The target was a polyketide synthase from Streptomycetaceae, possibly a single domain of it.

Target sequence: MSTDSLTTLRGELATMSGDEAIVLIEDKVAELAAAVLHTSVDRIDRTSRLDLLGIDSLMFLELSTALHRHLGCDIPTLELMGAAHLPDIAKRALHRIQRPGSPDPTTTVAVPERSEHA

Starting nanobody, numbered sequentially like the target: QVQLVETGGGLVQAGGSLRLSCVASGGISGFYQMGWFRQAPGKERDFVAGIIKRGGSTYYQDSVKGRFTISRDNAKNTVYLQMNSLKPEDTAVYYCKAEGVVLGAPPELYSVWGRGTLVTVSS

Predicted starting complex, target first:
């Protein structure tokens, strides 16, 4: 289901405009951020920095982990802490999701499953 | 445990119209996104249309833009897909999908899928 969920997300993104894709990703990020803060998504001021909304260092780690698991994007915690607002995070996330050929280490850095010991 | 049930599929001639419905047991208010996917025989499941709770924004696969319209009726806990100007290439099983969030450390996104409804467009 998790692997199928990421495949499904990529299929959605492949067929929509960039503006639509940003809105979709922003909503997913907002839902995760609201869940980290234990508040409703409607209470999130999407124009504020996340630290000003009350997200602390542990919560940024939780958010980074959730983004990796559910969106397939790796955004370092320091980058999340420095982001201006949710739309900025959504753009950064979308950029990482839409570059599967360039930052896909599984196809370019694959090591044989067998150890290459002498 | 929310269940999604699609209805409205059937056989229609090319150029015709159908309206699909997806009813959510337990309501749709807990989902921030709902949408439709389709799977033709021997093909992978493909995105069709989606609707976002915030602002009601809609988005579509390019091949259905201008022909299909997604909408929602919160009072009936239902999402609709109005399909016009149908083509044989639209033949597929159509699945409703909803996405929500589960609190946790870290929080989890989860998807609920309907069982599907068959749409057949004859030439």

Nothing was measured in a laboratory: all structures and effects on binding were computational predictions.

## Variant 1: Q33R+Y59F

Once Q33R+Y59F was made, the binder was predicted to grip far more tightly than the starting design. In CDR1, Gln33 had hydrogen-bonded to the target's Glu12 and Lys28; Arg33 formed a salt bridge with Glu12, despite lying near the like-charged Lys28. In CDR2, Phe59 kept the tyrosine's packing against the target's Met16, Glu20 and Leu24 and added Val23. Shedding a hydroxyl plausibly suited this largely nonpolar patch, though either mutation could have driven the gain. This variant became the current lead.

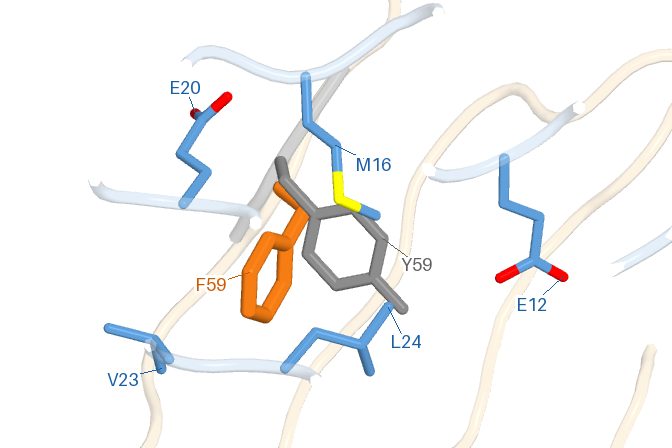
Y59F (old side chain gray, new orange) beside target residues Met16, Glu20, Val23 and Leu24 (blue). Here and below, any dashes link polar atoms that lie close in one sampled model; a bond that most other predictions lack is treated as absent in the text.

## Variant 2: L109R+S111I

With L109R+S111I, predicted binding was far weaker, and no reliable pose emerged. In the lead's CDR3, Leu109 packed against the target's Lys28, Leu32 and His70, while Ser111 hydrogen-bonded to its Ser2 and Asp4. Arginine may have been repelled by Lys28, and isoleucine lacked serine's hydroxyl.

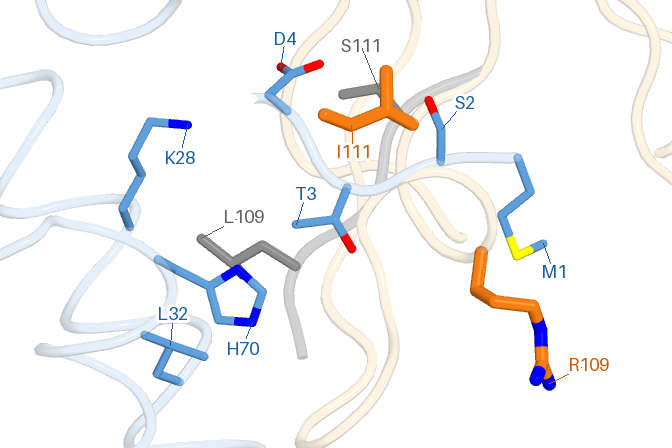
L109R+S111I laid onto the lead's pose, near target Ser2, Asp4, Lys28, Leu32 and His70.

## Variant 3: Y32V+Y110Q

Introducing Y32V+Y110Q brought a steep decline in predicted binding and left the pose uncertain. The binder's Tyr32 had hydrogen-bonded to the target's Lys28 and rested against Glu31, while Tyr110 touched the target's Met1. Valine, short and nonpolar, was perhaps a poor partner for that charged surface.

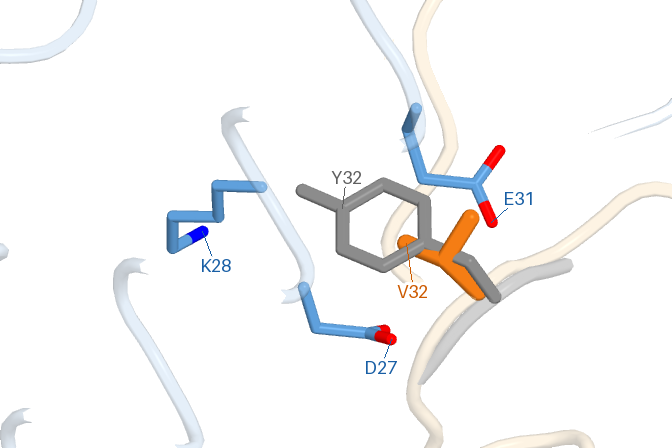
Y32V laid onto the lead's pose, near target Asp27, Lys28 and Glu31.

## Variant 4: F59Y+P107L+E108R

With F59Y+P107L+E108R present, the modelled hold loosened greatly, and no placement was dependable. Besides restoring the hydroxyl at binder position 59, the variant removed Pro107, which had nestled against the target's Leu32, Ala35, Val36 and Ala66. It also reversed the charge of Glu108, the partner of the target's Arg69, probably turning attraction into repulsion.

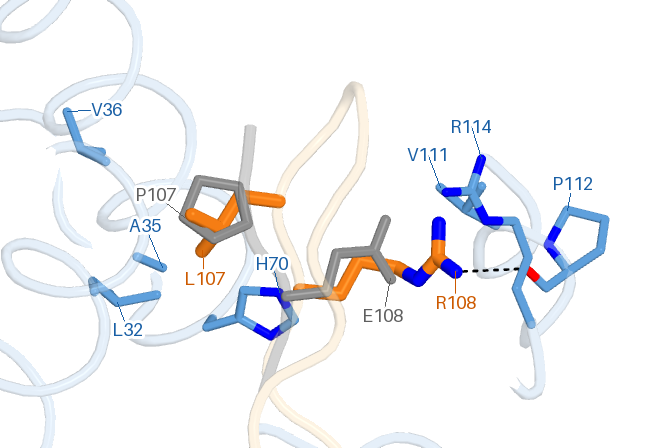
P107L+E108R with target Leu32, Ala35, Val36 and His70.

## Variant 5: R54W+E99D

R54W+E99D was predicted to strongly disfavor complex formation, yielding no trustworthy pose. The binder's Arg54 had lain against the target's like-charged Arg46, and Glu99 had formed a salt bridge with its Lys28. Removing a repulsion might have helped, so the old contacts did not readily explain so large a loss.

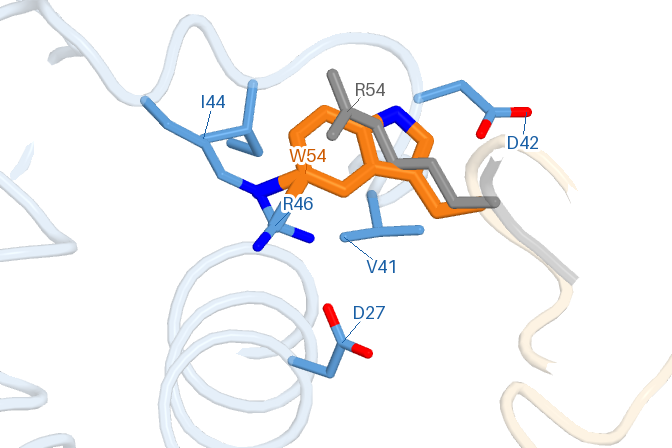
R54W with target Asp27, Val41, Asp42 and Arg46.

## Variant 6: R33L+V112L

The predicted affinity of R33L+V112L came out far behind the current lead's, with the pose unresolved. Leucine could not reproduce the salt bridge from the binder's Arg33 to the target's Glu12. Since Val112 had only grazed the target's Met1, the lost charge seemed the likelier cause.

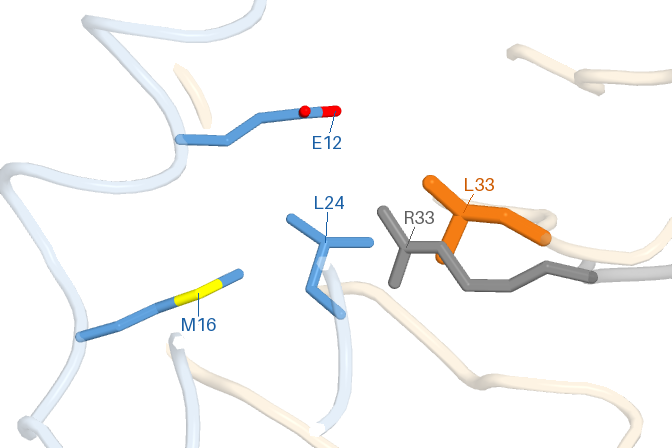
R33L with target Glu12, Met16 and Leu24.

## Variant 7: Y32L+E99D+L109R

Once Y32L+E99D+L109R was made, the predicted grip was far looser and no convincing complex formed. All three binder positions had engaged the target's Lys28. Leucine could not supply Tyr32's hydrogen bond, aspartate shortened the salt-bridging side chain, and arginine brought a like charge, so the damage may have been cumulative.

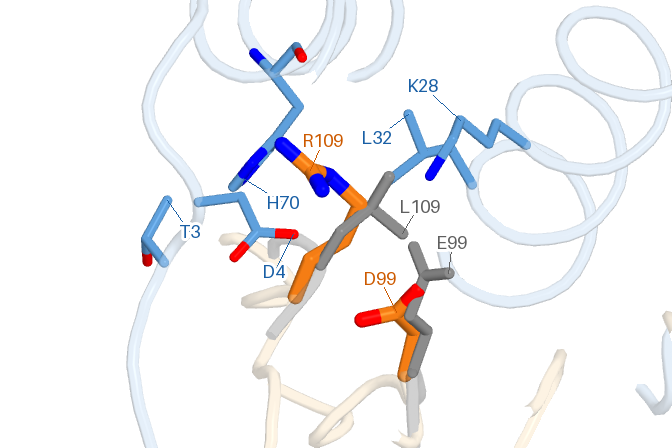
L109R and E99D laid onto the lead's pose, near target Asp4, Lys28, Leu32 and His70.

## Variant 8: Y32N+E99D+Y110F

In the prediction, Y32N+E99D+Y110F bound much like the current lead, which was retained. The binder's Asn32 hydrogen-bonded to the target's Asp27, Asp99 only brushed Lys28, and Phe110 made no lasting contact. Meanwhile the binder's Arg33 left the target's Glu12 and Leu24 for salt bridges with Asp27 and Glu31, perhaps offsetting the losses. E99D was thus tolerable in at least one setting.

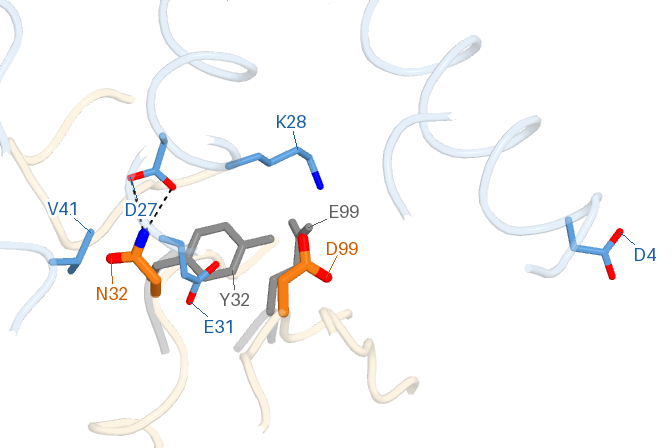
Y32N and E99D with target Asp27, Lys28 and Glu31.

## Variant 9: P106T+E108V

P106T+E108V produced a large decline in computed binding. The binder's Pro106 had packed against the target's Glu62 and Thr65, whereas threonine touched Ala66 instead. Val108 kept contact with the target's His70 but lost the salt bridge to Arg69. Two β-branched residues flanking Pro107 may also have strained the CDR3 loop.

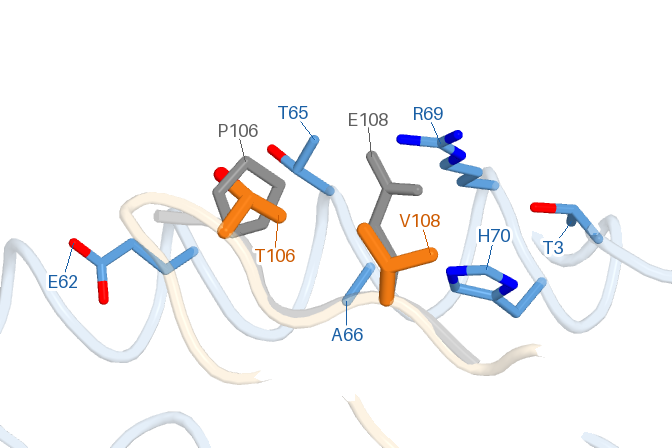
P106T+E108V with target Glu62, Thr65, Ala66, Arg69 and His70.

## Variant 10: Y32Q+S111E

With Y32Q+S111E present, the predicted hold tightened. The binder's Gln32 gave up contact with the target's Lys28 and lay against Glu31 and Val41, while Glu111 hydrogen-bonded to the target's Ser5 instead of Ser2 and Asp4. The binder's Arg33 again switched from Glu12 to the target's Asp27 and Glu31, possibly because a slimmer neighbor left it room. Although the binder's Lys65 and Lys97 lost salt bridges, this variant became the current lead.

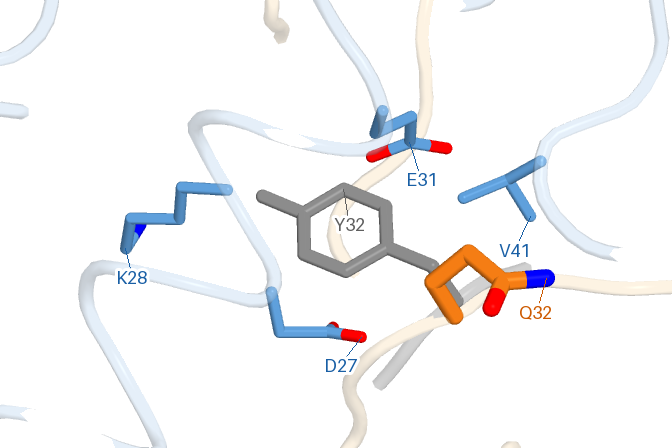
Y32Q with target Asp27, Lys28, Glu31 and Val41.

## Variant 11: Q32E+P106W

Q32E+P106W was predicted to leave complex formation essentially unaffected, and the lead stood. The binder's Glu32 sat against the target's like-charged Asp27 and Glu31, and Trp106 found no stable partner. New contacts from the binder's Val101, a backbone hydrogen bond to the target's Glu31 and packing against Ala35, may have compensated.

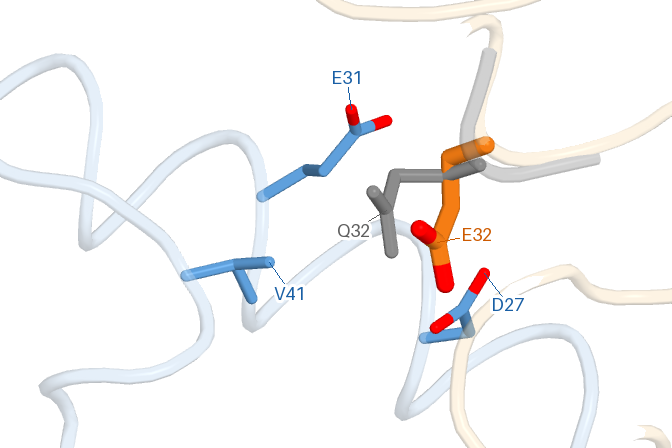
Q32E with target Asp27, Glu31 and Val41.

## Variant 12: I52L+S57T+E108Q

The predicted affinity of I52L+S57T+E108Q came out ahead, making it the current lead. In CDR2, Leu52 kept contact with the target's Asp27 but lost Val23, which Thr57, like the serine before it, scarcely reached. The binder's Gln108 surrendered the salt bridge to the target's Arg69. These contacts did not explain the gain, but that bridge was evidently dispensable.

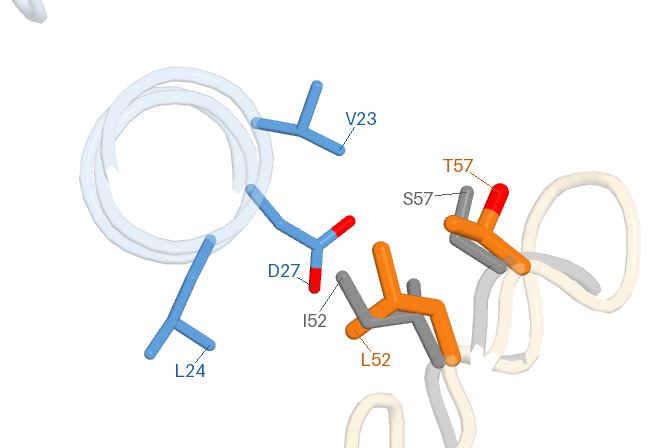
I52L and S57T with target Val23, Leu24 and Asp27.

## Variant 13: Q32N+T57M+E99Q

Once Q32N+T57M+E99Q was made, the modelled grip was far looser, with no reliable pose. Neutralizing the binder's Glu99 removed the charge that paired with the target's Lys28. This seemed the likeliest cause, since Asn32 had been tolerated earlier and Thr57 was peripheral, although methionine's bulk could have contributed.

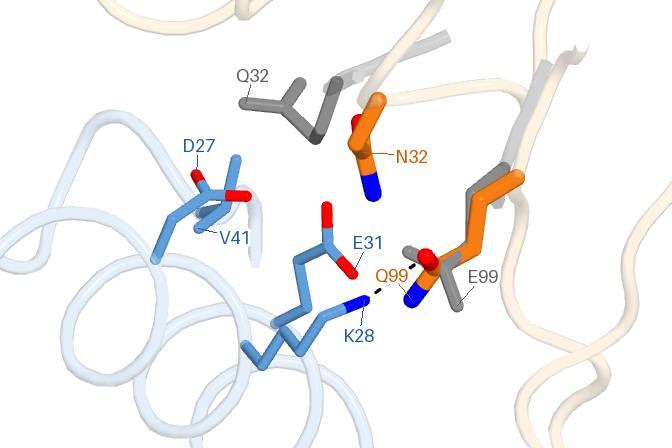
Q32N and E99Q with target Asp27, Lys28, Glu31 and Val41.

## Variant 14: Q32V+E99A

With Q32V+E99A, predicted binding was much weaker and the placement uncertain. The binder's Gln32 and Glu99 had met the target's Glu31 and Lys28, respectively. Two small nonpolar replacements presumably left this charged helix face poorly complemented.

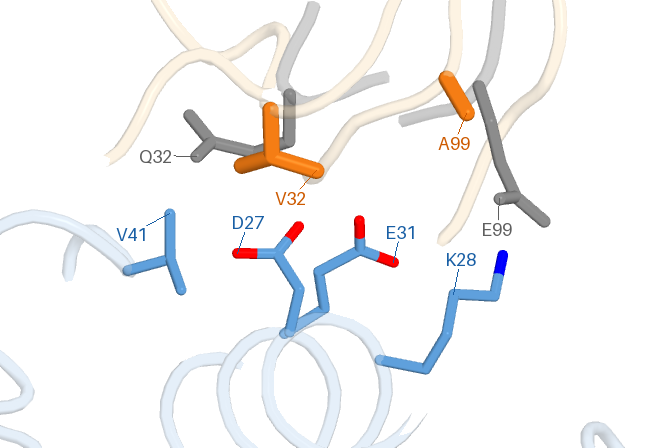
Q32V+E99A with target Asp27, Lys28, Glu31 and Val41.

## Variant 15: R33F+L103F

R33F+L103F brought a sharp decline in predicted binding, without a credible pose. Phenylalanine could not replace the salt bridges from the binder's Arg33 to the target's Asp27 and Glu31. A ring at binder position 103 may also have crowded the target's Ala35, where leucine had fitted.

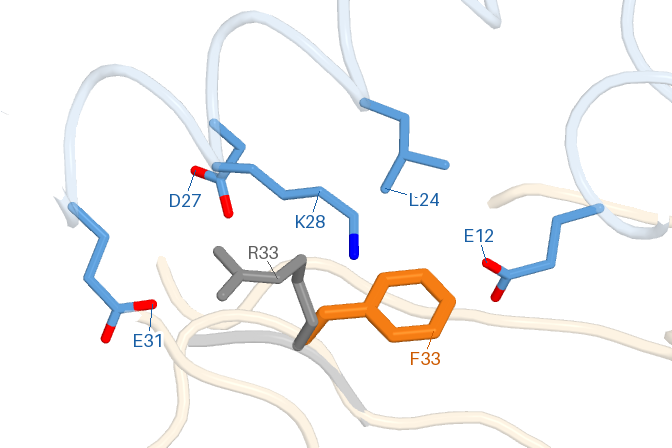
R33F laid onto the lead's pose, near target Asp27, Lys28 and Glu31.

## Variant 16: Q32K+R33V

With Q32K+R33V present, the computed hold loosened drastically, and no pose was dependable. The binder's positive charge moved one position along CDR1. Lys32 apparently could not stand in for Arg33 at the target's Asp27 and Glu31, suggesting that the charge's placement mattered.

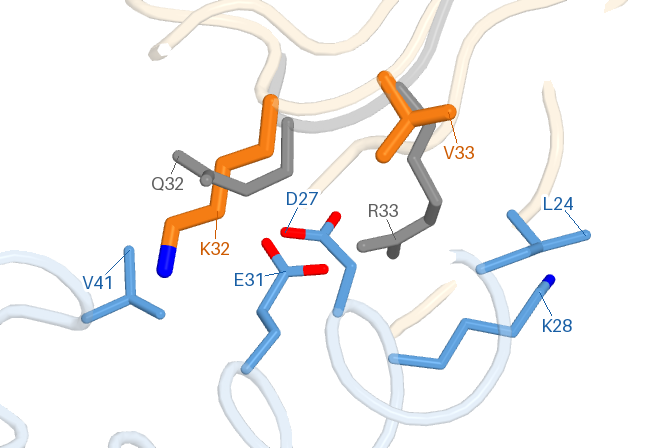
Q32K+R33V laid onto the lead's pose, near target Asp27, Lys28, Glu31 and Val41.

## Variant 17: F59L+E99N

F59L+E99N was predicted to strongly disfavor complex formation and left the pose unresolved. Leucine offered less surface than the binder's Phe59 to the target's Met16, Glu20 and Leu24, while asparagine lacked Glu99's charge for pairing with the target's Lys28. Either loss could have been responsible.

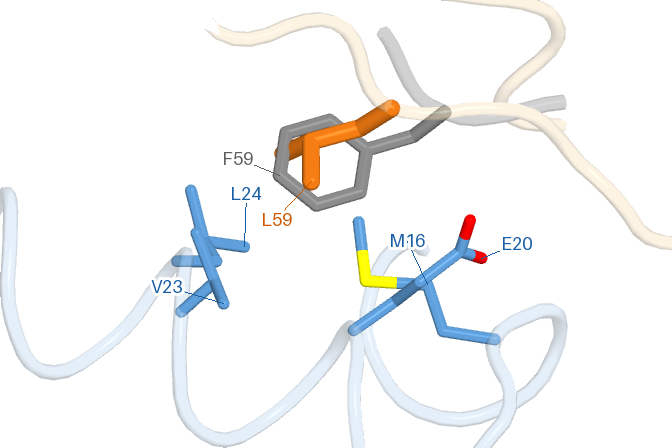
F59L with target Met16, Glu20, Val23 and Leu24.

## The final design

Variant 12 was the best design overall, carrying Y32Q+Q33R+I52L+S57T+Y59F+E108Q+S111E. It had a confidently modelled interface and was predicted to bind far better than the starting nanobody.

Final sequence: QVQLVETGGGLVQAGGSLRLSCVASGGISGFQRMGWFRQAPGKERDFVAGILKRGGTTFYQDSVKGRFTISRDNAKNTVYLQMNSLKPEDTAVYYCKAEGVVLGAPPQLYEVWGRGTLVTVSS

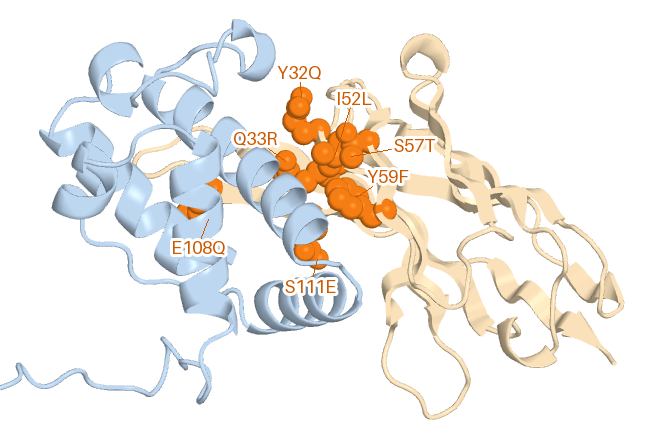
The final complex, with the target pale blue, the binder pale orange and side chains that differ from the start as orange spheres.

## What the predictions favored

Because mutations always came in groups, preferences at single positions remained inferences. At the target's charged helix face, the predictions favored binder Arg33 against Asp27 and Glu31, and an acid at binder position 99, preferably glutamate, near Lys28. Binder position 32 accepted tyrosine and several polar side chains, with glutamine in the best design.

Nonpolar contacts flanked these charges. The binder's Phe59 covered the target's Met16 and Leu24, while its Leu103, Pro107 and Leu109 together covered Leu32, Ala35, Val36 and His70. The framework's Phe37, Phe47 and Trp113, never varied, rested on the target helix bearing Thr8 and Glu12, and the binder's Lys97 paired with Glu12. Binder position 108 needed no charge, and position 111 accommodated glutamate beside the target's Ser5.

The predictions argued against replacing the binder's Arg33 with a hydrophobic residue, neutralizing position 99, putting valine or leucine at 32, or placing arginine at 108 or 109 near the target's Arg69 and Lys28.